# Nanobody recognition of a Sphingomonas MmcQ/YjbR family protein

The site on this MmcQ/YjbR family DNA-binding protein, from an unclassified Sphingomonas, mixes acidic and nonpolar side chains on helices bordered by loops. A binder must cover the nonpolar surface while compensating nearby charges for the water they lose. All structures and binding effects described here come from computation rather than measurement.

Target sequence: MVDPMSHAAAAALPETAERLSHGSPGFHIVKGRFFAYFWDNHHADGEIAVLVKTSGTAEQAMLIEADPDCYFKPAYLGPSGWVAMRVNGADTDWDRVEDRIAVSWEMIAPSRLLEIGGR

Starting nanobody: QVQLQESGGGLVQAGGSLRLSCAASGSDAYIRAMGWYRQAPGKQRELLASISFRGYAIYADSVKDRFTISRDNAKNTVYLQINSLKPEDTAVYYCNSNRFDFHEEPKDYWGQGTQVTVSS

Predicted starting complex, target first:
């Protein structure tokens, strides 16, 4: 189950398109790179997660260390510095999820959009 | 090309404070995500804080009560306020920026570093 609010937040970013990637919703810059995925038990791991890019494995590790109940290293994308945010529970901090989606977008967005896009 | 220049390091007594600056310049000077790292002699470089273009910051647990990262996008500058300094904070402090161009491979830019030395 994908939270409609997080899905809408990703879709509202400038020049963003949605496409299914291996059966899960993914968001990418139009004619560009993916910056978020919404995984619902994607690898039979029992997790509902939003995957976002970080600046690399050092930032990924720092996020996980700071809040291991929220952040974990996802399969396949984890070695390249992506981080997963658990959204299973009713106490999910959706503002933080939306912030990380916007941060992920700004990492790959064309420079001309940085003054317009993100949060 | 982006160039990063750190400043604000120096010698300080334990309990003191410094404000480190990282100024970006070059042909595309927008800093996206920025990180502050440090490396003490014989130790691995460690990430201390990261800040997004919009100002969302995260911190390593070891420094979160004492360090504050901030940015001034009009000046293309990121700051690290380092308070309540201890001798074990002695290190070279580096700023880092990842550039993700829409059409190019990501590039990883580092400053030359600024020395912080904390005396007891």

Numbering is sequential along each chain and follows no antibody scheme. Residues belong to the binder unless marked as the target's, and CDR1 to CDR3 are its recognition loops.

## CDR2 and the neighboring loops

Variant p.Arg54Gln is predicted to bring essentially no change in affinity. In CDR2, Arg54 lies against target Gly118 and Arg119, hydrogen-bonding to the latter's backbone. Gln54 instead bonds to the backbone of target Gly117 and, through its own backbone, to target Glu106. The exchange appears even, and the starting design remains the running best.

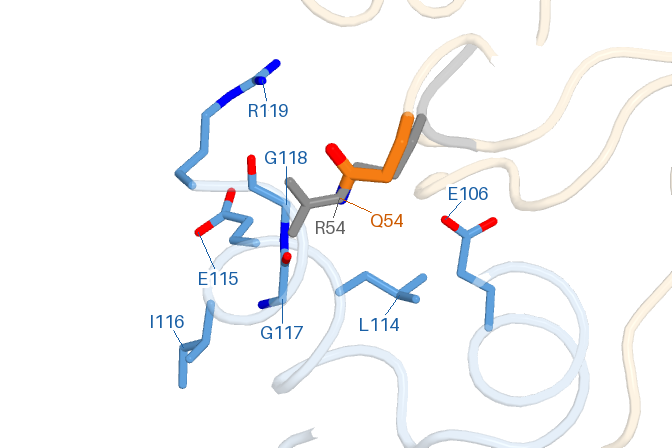
Replacement p.Arg54Gln near target Glu106, Gly117 and Arg119, with the old side chain gray, the new one orange and target residues blue. Here and below, any dashes link polar atoms that lie close in one sampled model; the description keeps to bonds found in a majority of the models.

The affinity of the variant with p.Arg32Leu, p.Ser52Ala, p.Phe100Lys and p.Glu104Asp is estimated to be far lower than that of the running best. No reliable pose emerges. Plausible costs include the hydrogen bonds from Arg32 to target Glu106, Ala109 and Ser111, and the packing of Phe100 against target Met107 and Ile108.

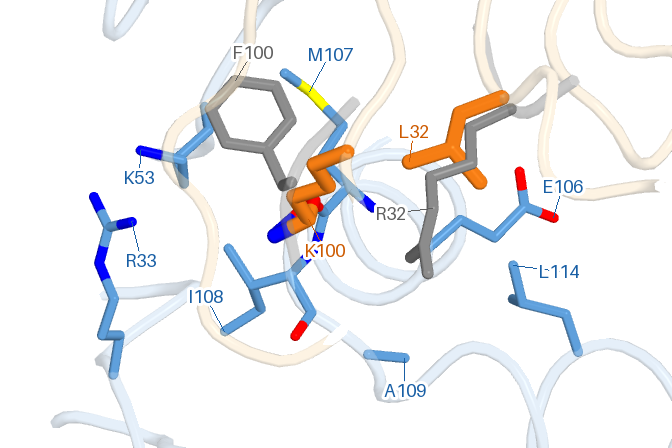
Replacements p.Arg32Leu and p.Phe100Lys near target Glu106, Met107, Ile108 and Ala109.

For the binder carrying p.Ile58Val, modelled association is favored over the running best. The shorter CDR2 side chain keeps contact with target Met62 and Leu63 but no longer touches target Glu59, perhaps sparing that carboxylate a nonpolar neighbor. In the framework, Tyr37 meets target Ala58, and Asp61 is no longer close to the like charge of target Glu65. Val58 is carried forward.

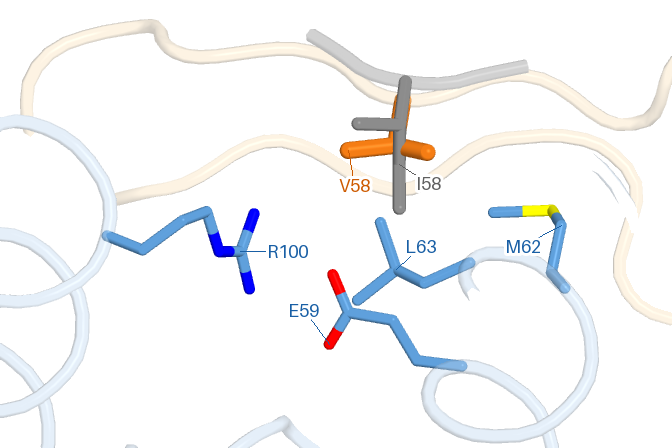
Replacement p.Ile58Val beside target Glu59, Met62 and Leu63.

## CDR3 and CDR1

Replacement p.Glu104Trp is predicted to weaken affinity greatly. The backbone of Glu104 in CDR3 hydrogen-bonds to target Arg33, whereas tryptophan rests against target Arg33 and Ile108. Packing is lost between Phe102 and target Pro110, and between Arg54 and target Glu106, suggesting that the bulky ring disturbs the wider fit.

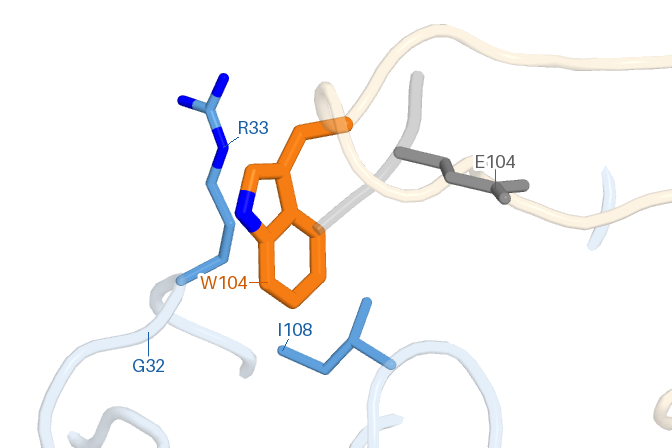
Replacement p.Glu104Trp beside target Gly32, Arg33 and Ile108.

If p.Tyr30Asp, p.Asn98Asp, p.Phe102Met and p.Pro106Thr are tested together, the variant is expected to come out far behind the running best. In CDR1, Asp30 bonds to target Ser111 but gives up tyrosine's contacts with target Leu114 and Glu115. In CDR3, Met102 loses the ring's packing against target Gly32 and Pro110, Asp98 only grazes target Ser55, and Thr106 makes no lasting contact. Lost packing may explain the result.

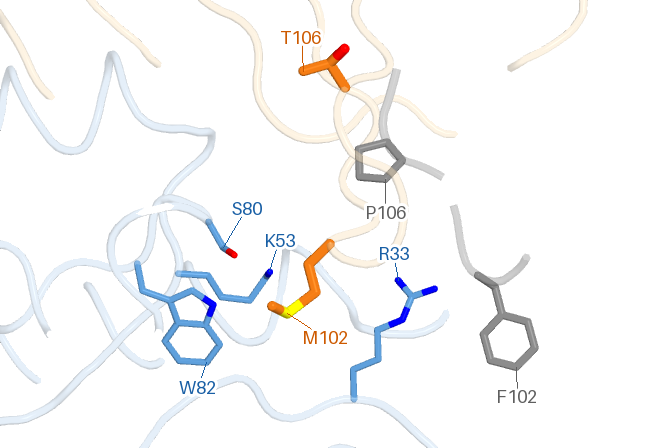
Replacements p.Phe102Met and p.Pro106Thr near target Arg33 and Lys53, with the old binder laid onto the new pose.

The binder bearing p.Phe100Glu is computed to engage the target less tightly than the running best does. Phe100 lies against target Lys53, Met107 and Ile108. Glutamate forms salt bridges with target Arg33 and Lys53 but loses the methionine contact, while Phe102 leaves target Pro110. The ion pairs apparently do not repay the lost packing and the cost of dehydrating a charge.

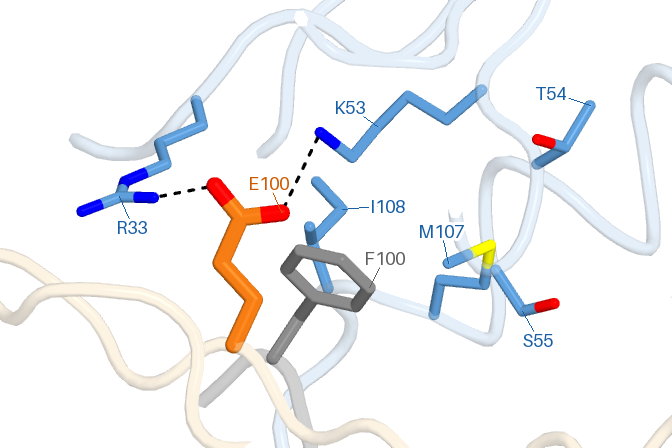
Replacement p.Phe100Glu among target Arg33, Lys53, Met107 and Ile108.

## Around the helix bearing target Glu106

The variant combining p.Tyr30Ser, p.Arg32Tyr, p.Phe53Tyr and p.Arg54Tyr shows a large predicted loss in affinity. Tyr53 and Tyr54 preserve backbone hydrogen bonds to target Glu106, but Ser30 scarcely reaches target Glu115 and Tyr32 keeps none of arginine's contacts. The damage may therefore lie mainly in CDR1, although no replacement is isolated.

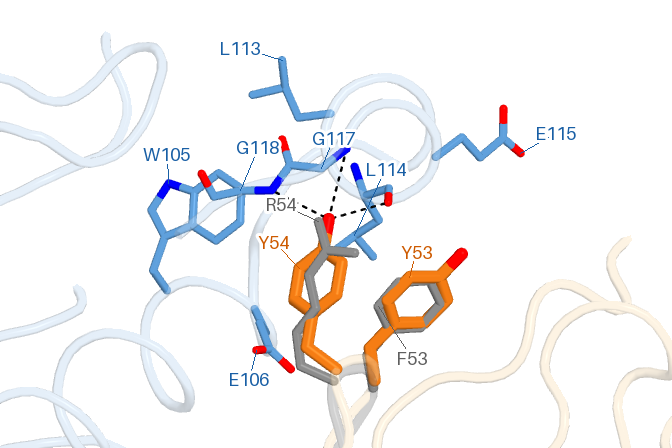
Replacements p.Arg54Tyr and p.Phe53Tyr near target Glu106, Leu114 and Gly117.

The p.Phe53Ser variant's affinity is estimated to be higher than that of the running best. Phenylalanine leans on target Glu106 and Leu114 and bonds to the glutamate through its backbone, whereas serine offers it a hydroxyl. The pose shifts: Arg32 loses its hydrogen bonds, but Ser52 bonds to target Asp99 and Arg54 forms a salt bridge with target Glu98. Removing the ring seems to let CDR2 settle along the acidic helix. Ser53 is kept.

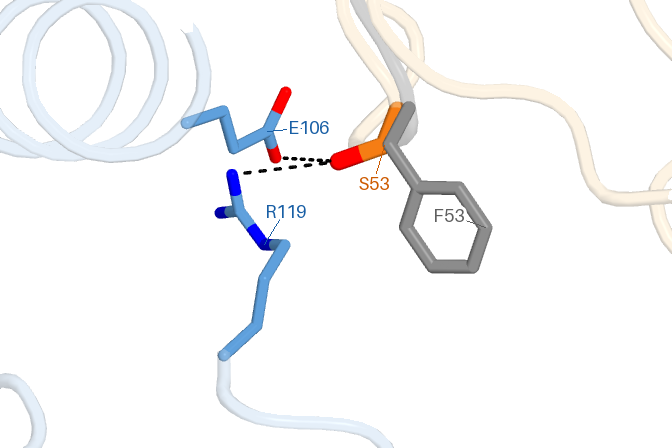
Replacement p.Phe53Ser near target Glu106 and Arg119, with the old binder laid onto the new pose.

For the binder carrying p.Asp28Gln, p.Ser50Asp, p.Ser52Phe and p.Arg54Leu, modelled association is strongly disfavored relative to the running best. No dependable pose is found. Asp28 has no stable contact to lose, but the other replacements remove the polar partners of target Glu59, Asp99 and Glu98, respectively. Asp50 may also repel target Glu59.

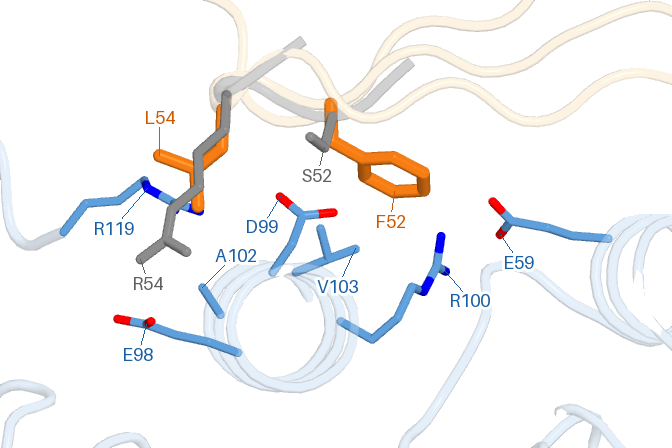
Replacements p.Arg54Leu and p.Ser52Phe near target Glu98 and Asp99, with the variant laid onto the earlier pose.

Together, p.Ser50Ala, p.Ser52Phe, p.Tyr56Arg and p.Tyr59Glu are predicted to weaken affinity severely. The pose is again uncertain. Both serine hydroxyls disappear, as does the Tyr56 ring that covers target Asp95 and Asp99, while Tyr59 has only a glancing contact with target Met62 to lose. Adding arginine near the acids apparently cannot compensate.

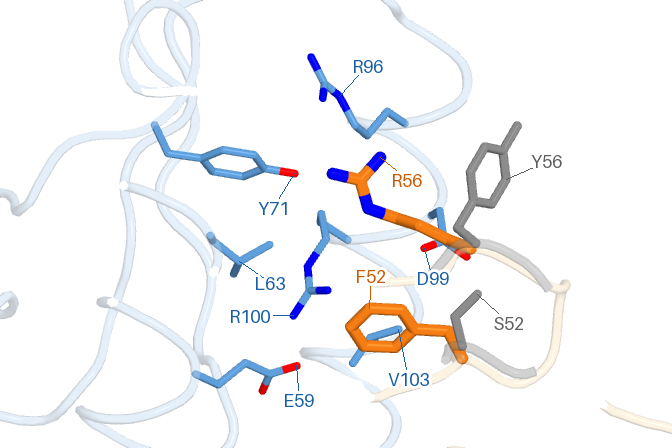
Replacements p.Tyr56Arg and p.Ser52Phe near target Arg96, Asp99 and Val103, with the variant laid onto the earlier pose.

If p.Ser52Tyr is tested, it is expected to fall far behind the running best. Serine's bond to target Asp99 gives way to bonds with target Ser55, Glu59 and Arg100, plus packing against target Val103 and Met107. The binder shifts, however, parting Ser50 from target Glu59 and Arg54 from target Glu98. A large side chain can seemingly cost its neighbors more than it gains.

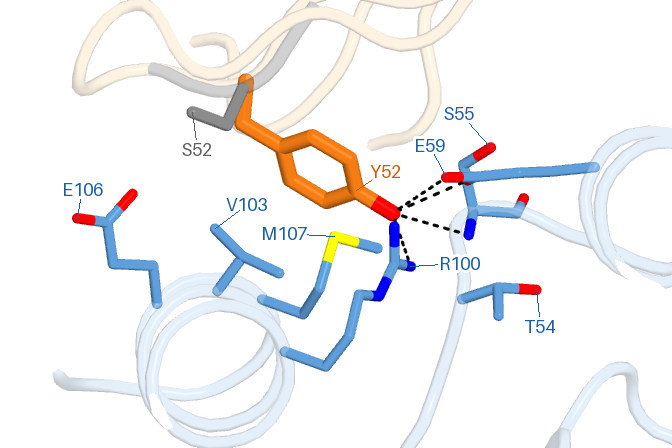
Replacement p.Ser52Tyr among target Glu59, Arg100 and Val103, with the old binder laid onto the new pose.

## The loops across the helical face

The binder bearing p.Met34Thr, p.Asn98Val, p.Phe102Tyr and p.Pro106Asn is computed to engage the target more tightly than the running best does. Val98 touches target Ser55 as asparagine does, and Tyr102 gains a hydrogen bond to target Arg33 through its backbone rather than its new hydroxyl. Positions 34 and 106 make no persistent contact before or after. The contacts do not establish which replacement matters, and all four are carried forward.

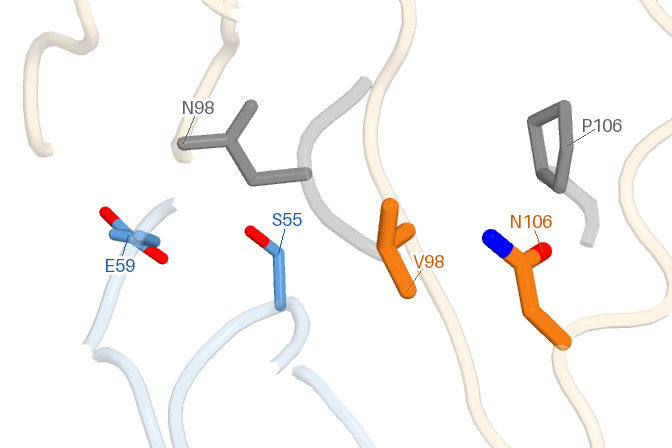
Replacements p.Asn98Val and p.Pro106Asn, shown with target Ser55 and Glu59.

Variant p.Ser52Pro brings a large predicted loss in affinity. Proline touches target Val103 but cannot reproduce serine's hydrogen bond to target Asp99. Arg54 switches its salt bridge from target Glu98 to target Asp99, and Ala33 leaves target Val103. Since even this compact residue fares poorly, the hydroxyl or backbone freedom probably matters alongside size.

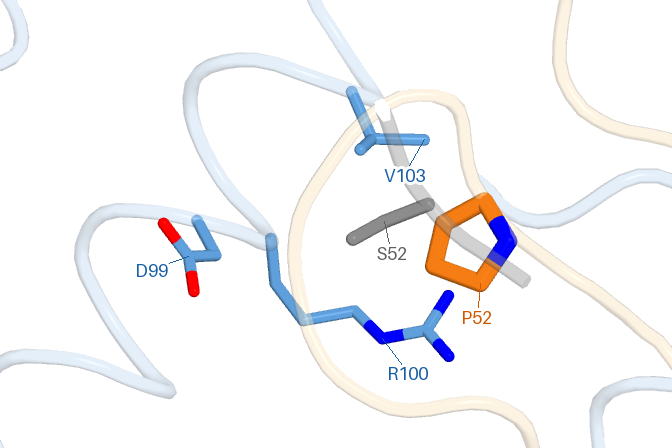
Replacement p.Ser52Pro beside target Asp99, Arg100 and Val103.

With p.Asp28Arg, p.Ala33Gly, p.Ser53Leu and p.Tyr56Met, affinity is estimated to be far lower than that of the running best. Arg28 trades a backbone bond with target Ile116 for a salt bridge with target Glu115. Gly33 loses alanine's hold on target Val103 and Glu106, Leu53 bonds to that glutamate only through its backbone, and Met56 leaves target Asp95. Ser52 and Arg54 also change partners, suggesting a broadly disturbed polar network.

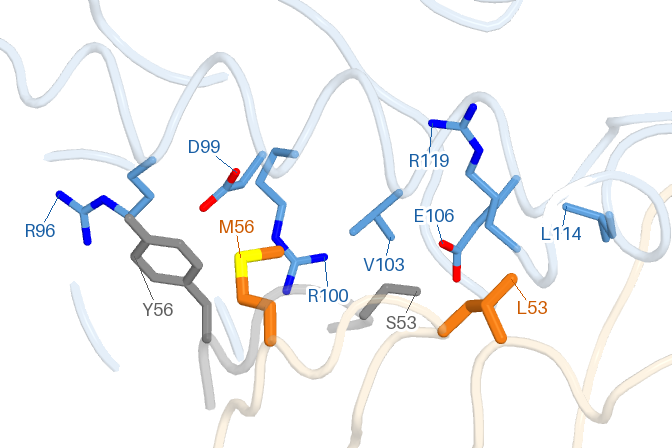
Replacements p.Tyr56Met and p.Ser53Leu near target Asp99, Arg100 and Glu106.

For the binder carrying p.Arg32Lys, modelled association is about on par with the running best. In this pose Arg32 simply rests against target Glu106 and Leu114, and lysine, also long and cationic, does the same. Arg32 stays.

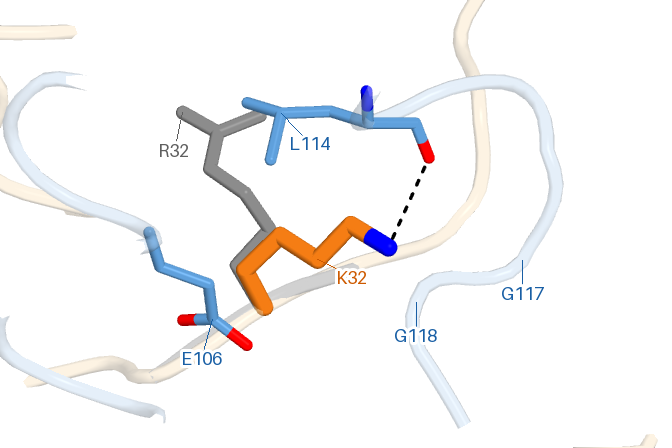
Replacement p.Arg32Lys beside target Glu106 and Leu114.

Together, p.Asp28Ile, p.Tyr30Leu, p.Arg99Ile and p.Phe100Lys are predicted to weaken affinity sharply. Arg99 hydrogen-bonds to the backbone of target Glu106 and Ala109, which an isoleucine side chain cannot do. Ile28 and Leu30 lose contact with target Ile116, and Lys100 lacks the ring's packing against target Lys53 and Met107. The pose shifts, drawing Leu47 off target Ala58 and Glu59. A new salt bridge from Arg32 to target Glu59 appears insufficient to offset these losses.

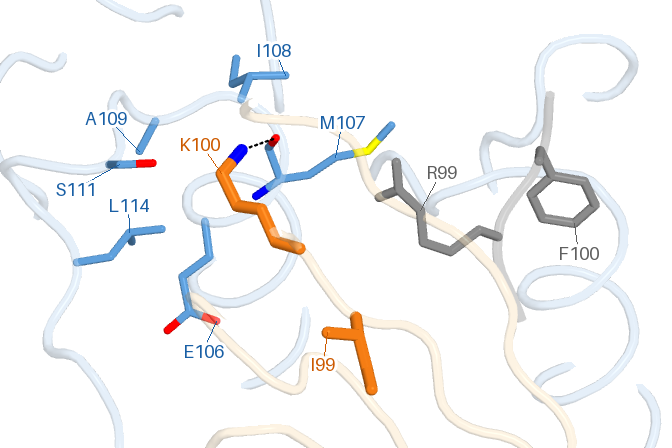
Replacements p.Phe100Lys and p.Arg99Ile near target Glu106, Met107 and Ala109, with the old binder laid onto the new pose.

## The interface as a whole

The overall best design carries p.Met34Thr, p.Phe53Ser, p.Ile58Val, p.Asn98Val, p.Phe102Tyr and p.Pro106Asn. It is predicted to bind far better than the starting nanobody, with a confidently modelled interface.

Final sequence: QVQLQESGGGLVQAGGSLRLSCAASGSDAYIRATGWYRQAPGKQRELLASISSRGYAVYADSVKDRFTISRDNAKNTVYLQINSLKPEDTAVYYCNSVRFDYHEENKDYWGQGTQVTVSS

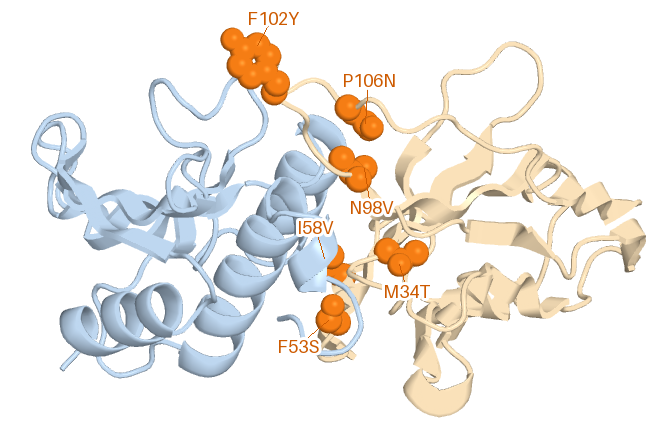
The final complex, with the target pale blue, the binder pale orange and side chains that differ from the start as orange spheres.

The predictions favor small hydroxyl side chains facing the target's acids: Ser50 with target Glu59, Ser52 with target Asp99 and Ser53 with target Glu106. Single replacements support the last two directly. Beside them, Arg54 pairs with target Glu98 and Tyr56 covers the helix, although neither is tested alone in this pose.

Around this polar center, the models favor a compact valine at 58 against target Met62 and Leu63, and phenylalanine at 100 against target Lys53 and Met107. Position 32 accepts arginine or lysine. Ala33, Arg99 and an aromatic residue at 30 look useful, but the evidence comes only from combined replacements, as it does for Thr34, Val98, Tyr102 and Asn106.

The predictions disfavor aromatic residues or proline at 52, bulky nonpolar side chains at 53, charge at 100 and tryptophan at 104. Here, an added salt bridge or larger ring is best judged by the contacts it displaces as well as those it makes.